Q: How does a binder grip a helical surface where greasy side chains lie among charged ones, covering the former while finding partners for the latter? The target is a winged helix-turn-helix transcriptional regulator from the Terrabacteria group.

Target sequence: MASDPFKALGDPHRRAIVELLGKGPRSVQEIADDLPISRPAVSRHLRLLKSARLVIDESKGARRLYQLHGAGVEAAQKYLDEVWGEAAARFRLLAENTKPARRKR

Starting nanobody: QGQLVESGGGLVQPGGSLRLSCADAGDNFSDALAAWYRQAPGKERELVARILVSVFTRYADFVKGRFTISRDNAKSTLYLQMNSLKPEDTAMYYCARGPYSSLGLIYWGQGTRVTVSA

Co-folded model of the target and the binder:
């Protein structure tokens, strides 16, 4: 179904795209014009963001516009509420299990 | 690689304001997910505020509009503006930054102390 939105937002270019779309719908070309990456790279990032349900596209005349997917963003927020809402408990568990720097002087 | 360094804590009277900062001392990157947590004496660490991609914020219910989380990606700095402080806000405040994967390590700072008392 939808891929992990947390993983999808791990890339700085995909984060920049999401920030830009937060200001309104954009075509692939408009996104590429505002970012230091090629149009094919933008298209690849948009596909990954779509598979994570963070963006959607629609045809408007001869143009294809991308925008944030409201329901998908809300679903990602709820997922993060579960993961990060228990961060204190998870932090203690991870620290116990991964103690890479327990020893020190 | 970097170490998260919180600052801006201190002693303040009820009703006062403080601005907490969190910097990544070793890196100039920004994470998609960042948050502030707090831990009062004898209590568990709890979420205060979370921000995703500088666009989507979430606040704990006890914040009730008094705090604002923000970030400056150019400076790799996370902020928490705290207004109308109450004695129950007294706690150690921690910065946390999200992993680049869904279940990776959460990076924590050492904390900055906030004390709200007359």
């Amino acid at each position: 179904m939808a891929s992990d939105p947390f993983k999808a937002l791990g890339d700085p270019h995909r984060r920049a795209i999401v920030e830009l779309l937060g200001k309104g719908p954009r075509s692939v070309q408009e996104i590429a014009d505002d970012l230091p990456i090629s149009r094919p790279a933008v298209s690849r990032h948009l596909r990954l963001l779509k598979s994570a349900r963070l963006v959607i596209d629609e045809s408007k005349g001869a143009r294809r516009l991308y925008q944030l997917h409201g329901a998908g963003v809300e679903a990602a927020q709820k997922y993060l509420d579960e993961v990060w809402g228990e961060a204190a408990a998870r932090f203690r568990l991870l620290a116990e299990n991964t103690k890479p720097a327990r020893r020190k002087r | 690689q970097g170490q998260l360094v919180e600052s801006g804590g201190g002693l303040v009277q009820p009703g006062g304001s403080l601005r907490l900062s969190c910097a990544d001392a070793g890196d100039n990157f920004s994470d998609a997910l960042a948050a502030w947590y707090r831990q009062a004496p004898g209590k568990e660490r709890e979420l205060v505020a979370r921000i995703l991609v500088s666009v989507f914020t979430r606040y704990a219910d006890f914040v009730k509009g008094r705090f604002t989380i923000s970030r400056d990606n150019a400076k790799s700095t996370l902020y928490l503006q705290m207004n109308s402080l109450k004695p129950e806000d007294t706690a150690m405040y921690y910065c946390a930054r999200g992993p680049y994967s869904s279940l990776g390590l959460i990076y924590w700072g050492q904390g900055t102390r906030v004390t709200v008392s007359a």

A: Candidates explore that, each compared with the parent, the best design so far. Every structure and every effect on binding here is a computed prediction, not a measurement. Numbering runs sequentially along each chain, without an antibody scheme, and the binder's loops are CDR1, CDR2 and CDR3.

Q: In CDR2, Arg50 lies against target Leu80 and Trp84 and pairs with Asp81. Binder Ser54 and Ser101 graze target Glu19 and Phe6. Is binding lost with R50A/S54E/S101M?

A: Yes, predicted binding declines, and no reliable pose emerges. Losing the salt bridge or placing an acid near target Glu19 could be responsible.

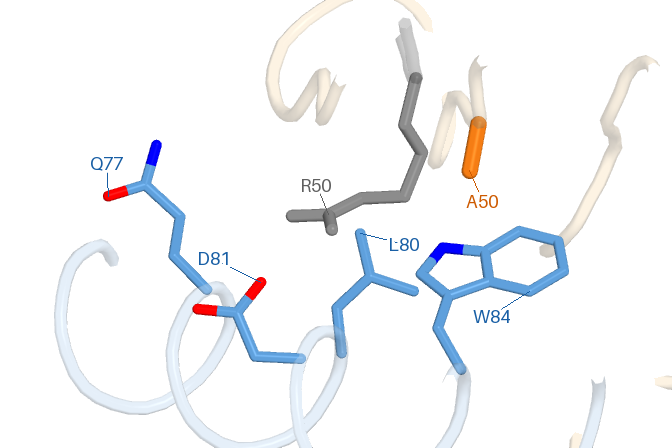
R50A near target Leu80, Asp81 and Trp84, with the old side chain gray, the new one orange and target residues blue. Here and below, any dashes link polar atoms that lie close in one sampled model; the text follows the consensus of the predictions, so the two can differ.

Q: Binder Val55 touches target Glu19, and Ser102 in CDR3 touches target Phe6. Does V55R/S102I strengthen the hold?

A: No, modelled binding gets weaker. The placement is uncertain, so contacts cannot say why.

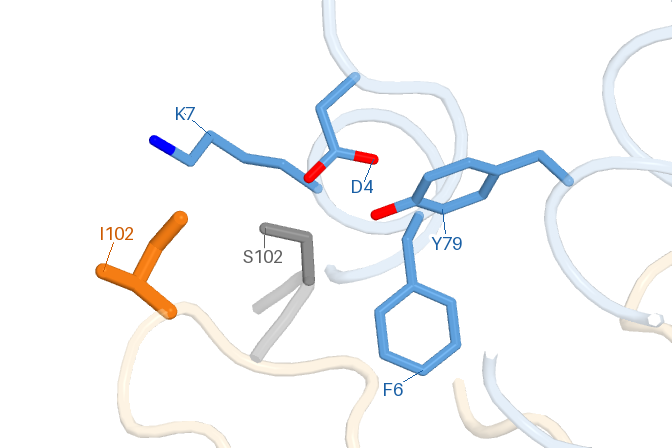
S102I, laid onto the parent's pose, near target Phe6 and Tyr79.

Q: In CDR2, Val53 sits among target Leu9, Arg15, Val18 and Glu19, while Arg58 pairs with target Asp81. How does V53L/R58Y compare with the parent?

A: It probably underperforms. There is no dependable pose, though tyrosine cannot keep the salt bridge, which may matter.

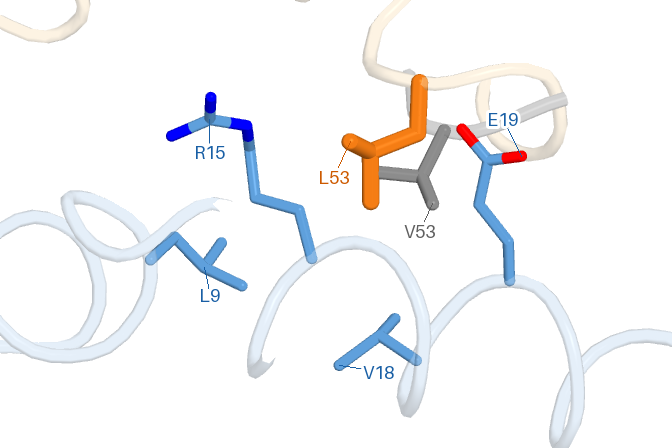
V53L near target Leu9, Arg15, Val18 and Glu19.

Q: Phe56 in CDR2 nestles against target Val18, Leu68, Val73 and Gln77. Could F56S weaken the interaction?

A: Yes, it is predicted to. The binder's position is unresolved, but serine is presumably too small and polar for this largely greasy patch.

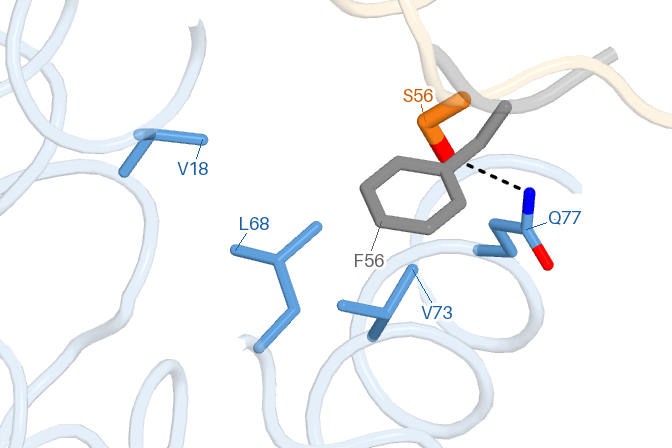
F56S near target Val18, Leu68, Val73 and Gln77.

Q: Back to binder Val53, Arg58 and Ser102, beside target Val18, Asp81 and Phe6 respectively. Up, down or flat for V53R/R58N/S102W?

A: Down, by prediction, with no trustworthy pose. Repulsion from target Arg15 and the missing salt bridge are both plausible costs.

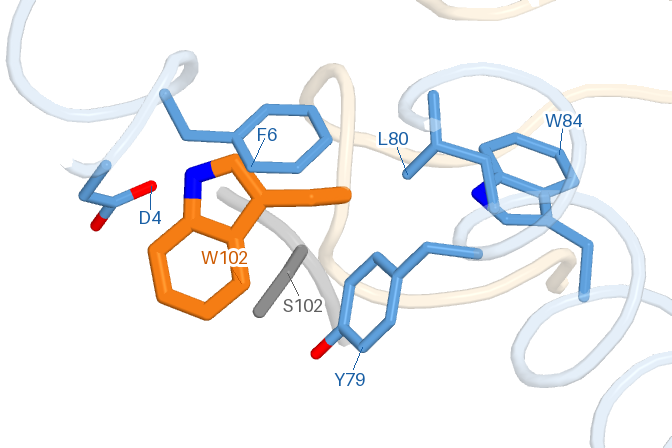
S102W near target Phe6, Tyr79 and Trp84.

Q: In CDR3, Ala96 and Ile106 touch target Trp84, and Tyr100 touches target Gly10. I only have budget for improvements. Does A96M/Y100H/I106Y qualify?

A: It doesn't; computed binding falls, and the start remains the parent. Larger side chains might crowd target Trp84, but the geometry is uncertain.

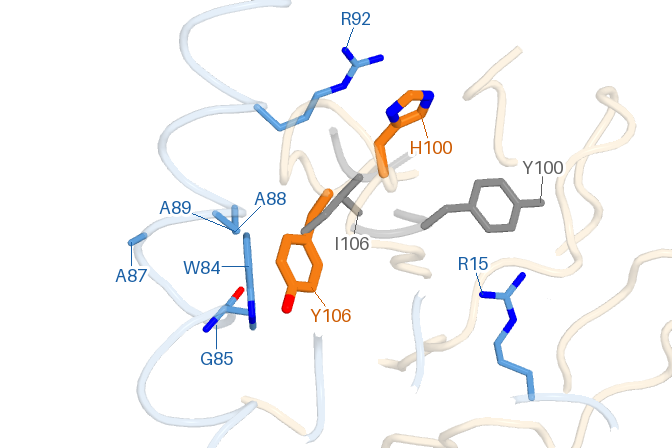
I106Y and Y100H with target Arg15, Trp84 and Ala88.

Q: Binder Leu52 rests on target Leu9 and Leu80, while binder Thr57 and Leu103 brush target Gln77 and Arg90. Is binding lost with L52Y/T57Q/L103R?

A: No, a large gain is predicted, and this becomes the parent. The binder shifts. Its Tyr52 keeps both contacts, reaches target Phe6 and hydrogen-bonds to the backbone of target Leu9. The backbone of its Gln57 bonds to target Gln77, while its Arg103 has no steady partner. A ring with a hydroxyl plausibly suits a greasy patch edged by backbone, but no change is isolated.

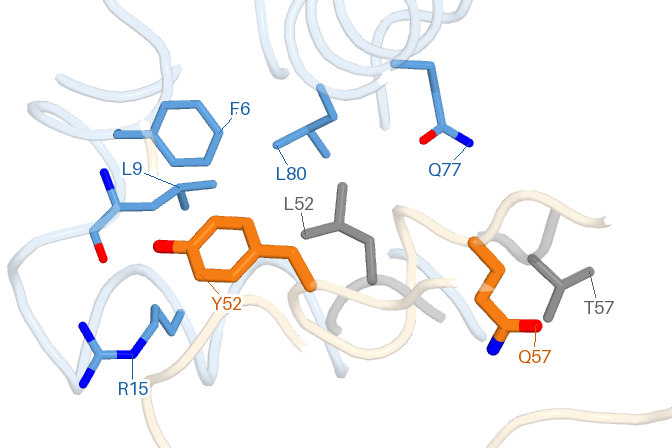
L52Y and T57Q with target Phe6, Leu9, Gln77 and Leu80.

Q: Ala34 in CDR1 grazes target Trp84, and binder Val53 now touches target Arg15 and Glu19. Does A34M/V53L strengthen the hold?

A: Yes, modelled binding strengthens, and both changes carry forward. Their own contacts stay similar, but the pose moves, bringing binder Asp31, Glu44 and Arg45 against target Arg15, Arg92 and Phe91 respectively. That repositioning may be the benefit. V53L also appears in a weaker candidate, so its context may matter.

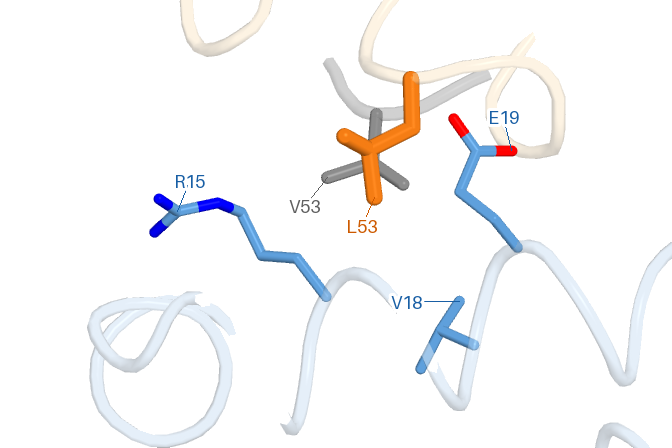
V53L near target Arg15, Val18 and Glu19.

Q: Binder Ser54 hydrogen-bonds to target Glu19 through both backbone and side chain. How does S54T compare with the parent?

A: It probably matches it, so serine stays. Threonine keeps both bonds, and its extra packing on target Glu19 seems to add little.

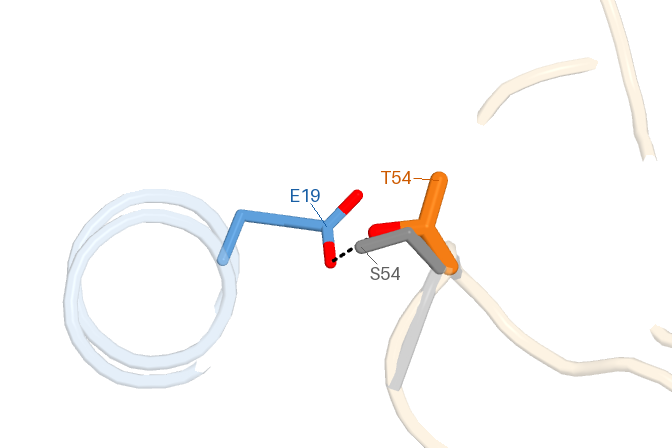
S54T beside target Glu19.

Q: Binder Tyr100 leans on target Phe6, and its backbone bonds to target Tyr79. Could Y100L weaken the interaction?

A: Unlikely; predicted binding stays similar, and the parent stands. Leucine still touches target Phe6 but loses the bond, which therefore looks dispensable.

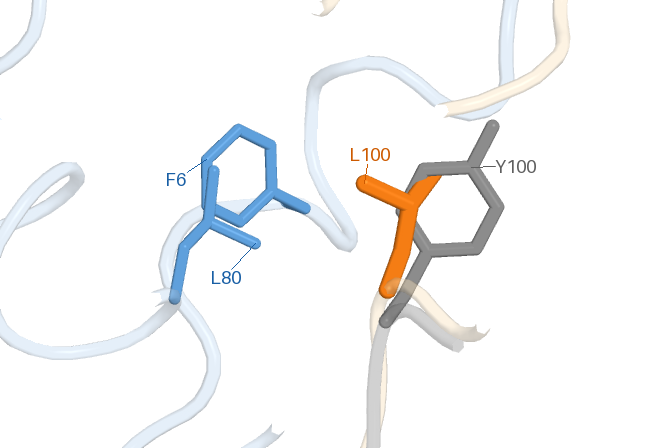
Y100L near target Phe6 and Leu80.

Q: Asp31 in CDR1 pairs with target Arg15, binder Tyr100 touches target Phe6, and binder Ser101 skims target Tyr79 and Val83. Up, down or flat for D31S/Y100W/S101A?

A: Down, as modelled. Binder Ser31 scarcely reaches target Arg15, binder Trp100 moves onto target Tyr79 and Val83, and binder Ala101 has no lasting contact. The pose shifts and framework contacts with target Phe91 and Arg92 disappear. That, or the lost salt bridge, may explain it.

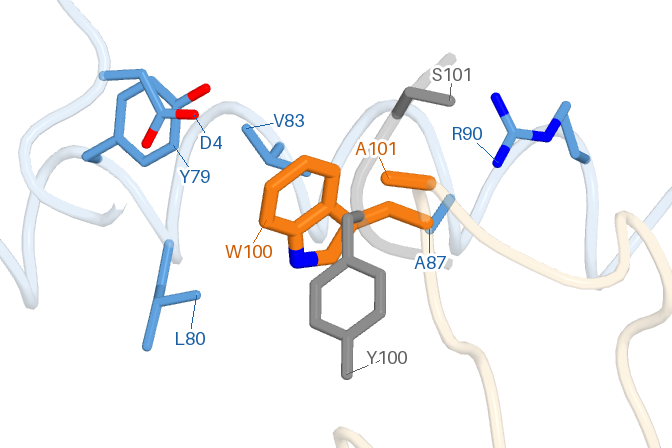
Y100W and S101A, with the old binder laid onto the new pose, near target Tyr79 and Val83.

Q: Binder Leu33 covers target Leu80 and Trp84, binder Tyr100 meets target Phe6, and binder Ile106 meets target Trp84, Ala87 and Ala88. Does L33H/Y100L/I106Y earn a place in my budget?

A: It doesn't; predicted binding drops sharply, with no credible pose. Since Y100L alone is neutral, suspicion falls on polar histidine or bulky tyrosine beside target Trp84.

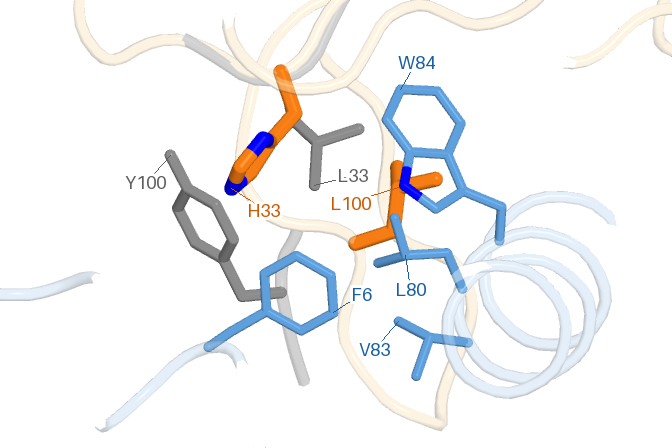
L33H and Y100L, laid onto the parent's pose, near target Phe6, Leu80 and Trp84.

Q: Pro99 in CDR3 sits against target Val83 and Trp84, with a backbone bond to the latter. Is binding lost with P99Q?

A: Yes, computed binding declines steeply. Glutamine finds no steady contact, and the loop's backbone bonds to target Tyr79 and Arg90 vanish. Proline probably both packs and shapes the loop.

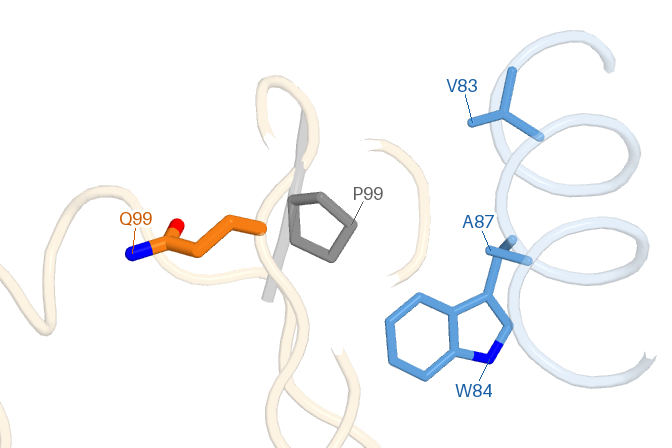
P99Q near target Val83, Trp84 and Ala87.

Q: Binder Arg50 bonds to target Gln77 and Asp81 while covering Leu80 and Trp84. Binder Arg58 pairs with target Glu74 and Asp81, and binder Gly98 grazes target Trp84. Does R50Y/R58N/G98P strengthen the hold?

A: No, predicted binding gets much weaker. In a shifted pose, binder Tyr50 and Asn58 hydrogen-bond to target Asp81, and binder Pro98 meets target Trp84 and Phe91. Neutral bonds may be poor substitutes for salt bridges, though proline could also distort CDR3.

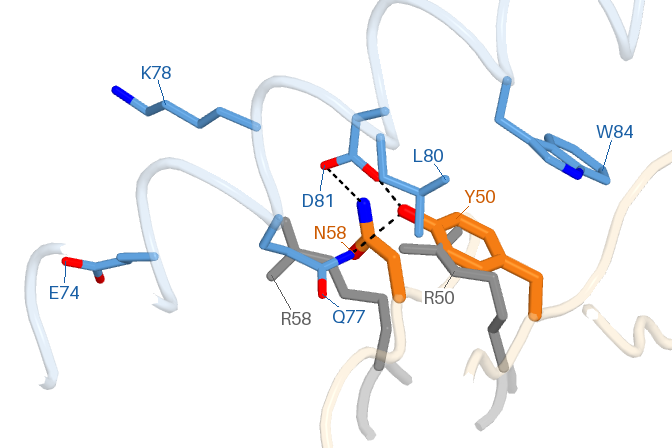
R50Y and R58N near target Glu74, Gln77, Asp81 and Trp84.

Q: Binder Tyr100 still touches target Phe6 and bonds to Tyr79. How does Y100R compare with the parent?

A: It probably outperforms it, and it carries forward. Arginine stays on target Phe6. Binder Tyr37, Phe56 and Pro99 gain target Ala88, Leu80 and Ala87 respectively, although the proline leaves target Trp84. The local contact doesn't explain the gain; subtle resettling might.

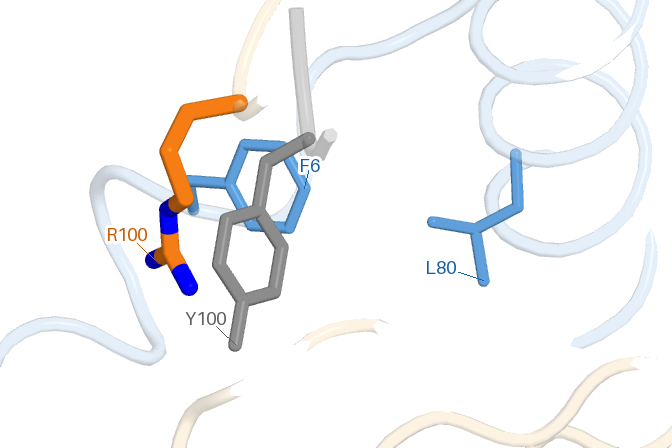
Y100R near target Phe6 and Leu80.

Q: Binder Phe56 now lies among target Leu9, Val73, Ala76, Gln77 and Leu80, and the backbone of binder Gly104 bonds to target Arg90. Could F56E/G104Y weaken the interaction?

A: Yes, a severe loss is expected, and no pose is convincing. Burying an acid in a greasy patch is probably costly, and replacing glycine may strain CDR3.

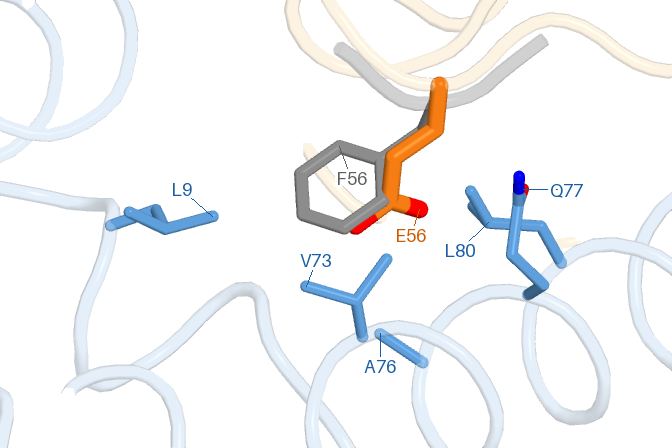
F56E, laid onto the parent's pose, near target Leu9, Val73 and Leu80.

Q: Binder Arg50 bonds to target Gln77 and Asp81, while binder Arg100 and Gly104 engage target Phe6 and Arg90. Up, down or flat for R50M/R100W/G104E?

A: Far down, by prediction. Binder Met50 keeps the packing without the polar bonds, binder Trp100 covers target Phe6, Leu80 and Val83, and binder Glu104 loses the bond to target Arg90. Added greasy contact apparently cannot repay those losses.

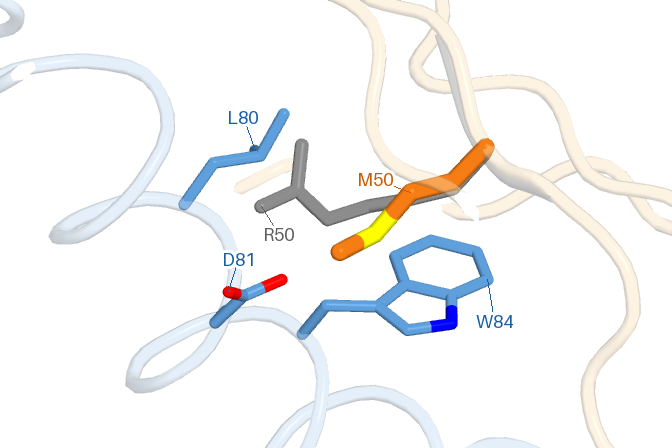
R50M, with the old binder laid onto the new pose, near target Leu80, Asp81 and Trp84.

Q: Binder Val55 touches target Val18 and Leu68, and binder Pro99 touches target Val83 and Ala87. Does V55H/P99V qualify for my budget?

A: It doesn't; modelled binding falls heavily. Binder His55 turns to target Gly22 and hydrogen-bonds to Glu19, while binder Val99 has no stable contact. Losing proline is a likely cause, as with P99Q, though histidine may contribute.

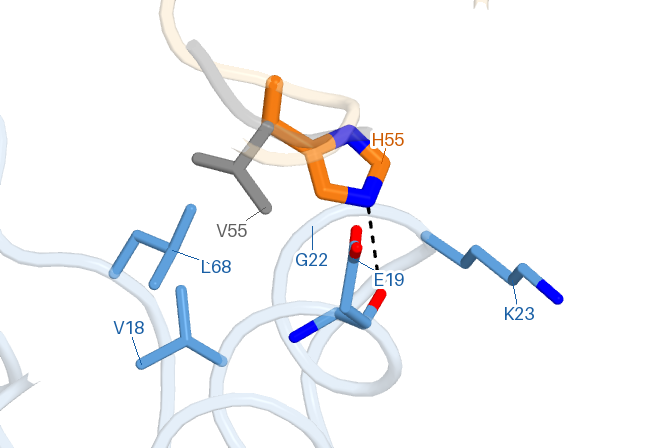
V55H near target Val18, Glu19, Gly22 and Leu68.

Q: Which design comes out best overall?

A: The one carrying A34M/L52Y/V53L/T57Q/Y100R/L103R. It is predicted to bind far better than the start, with a confidently modelled interface.

Its sequence: QGQLVESGGGLVQPGGSLRLSCADAGDNFSDALMAWYRQAPGKERELVARIYLSVFQRYADFVKGRFTISRDNAKSTLYLQMNSLKPEDTAMYYCARGPRSSRGLIYWGQGTRVTVSA

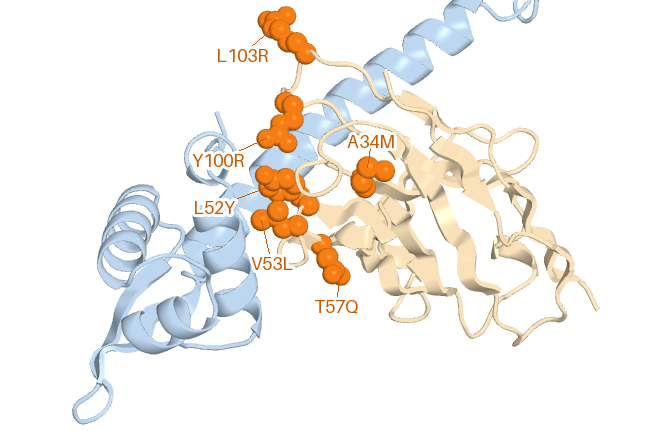
The whole final complex, with the target pale blue, the binder pale orange and side chains that differ from the start as orange spheres.

Q: What does this target want from a binder?

A: The predictions favor a hydrophobic core with matched charges around it. Binder Leu33, Ala35, Tyr37, Ala96 and Ile106 surround target Trp84. Aromatic binder Tyr52 and Phe56 cover the patch around target Phe6, Leu9 and Leu80. Binder Arg50 and Arg58 supply positive charge to target Asp81, the latter also to Glu74, and binder Asp31 answers target Arg15.

In the binder they also favor proline at 99 and arginine at 100, and accept serine or threonine at 54. They disfavor a small polar residue at 56 and the replacements tried for Pro99. Less certainly, since those changes come in groups, they argue against an acid at 56, neutralizing Arg50 or Arg58, replacing Gly104, or adding polarity or bulk at 33 and 106 beside target Trp84.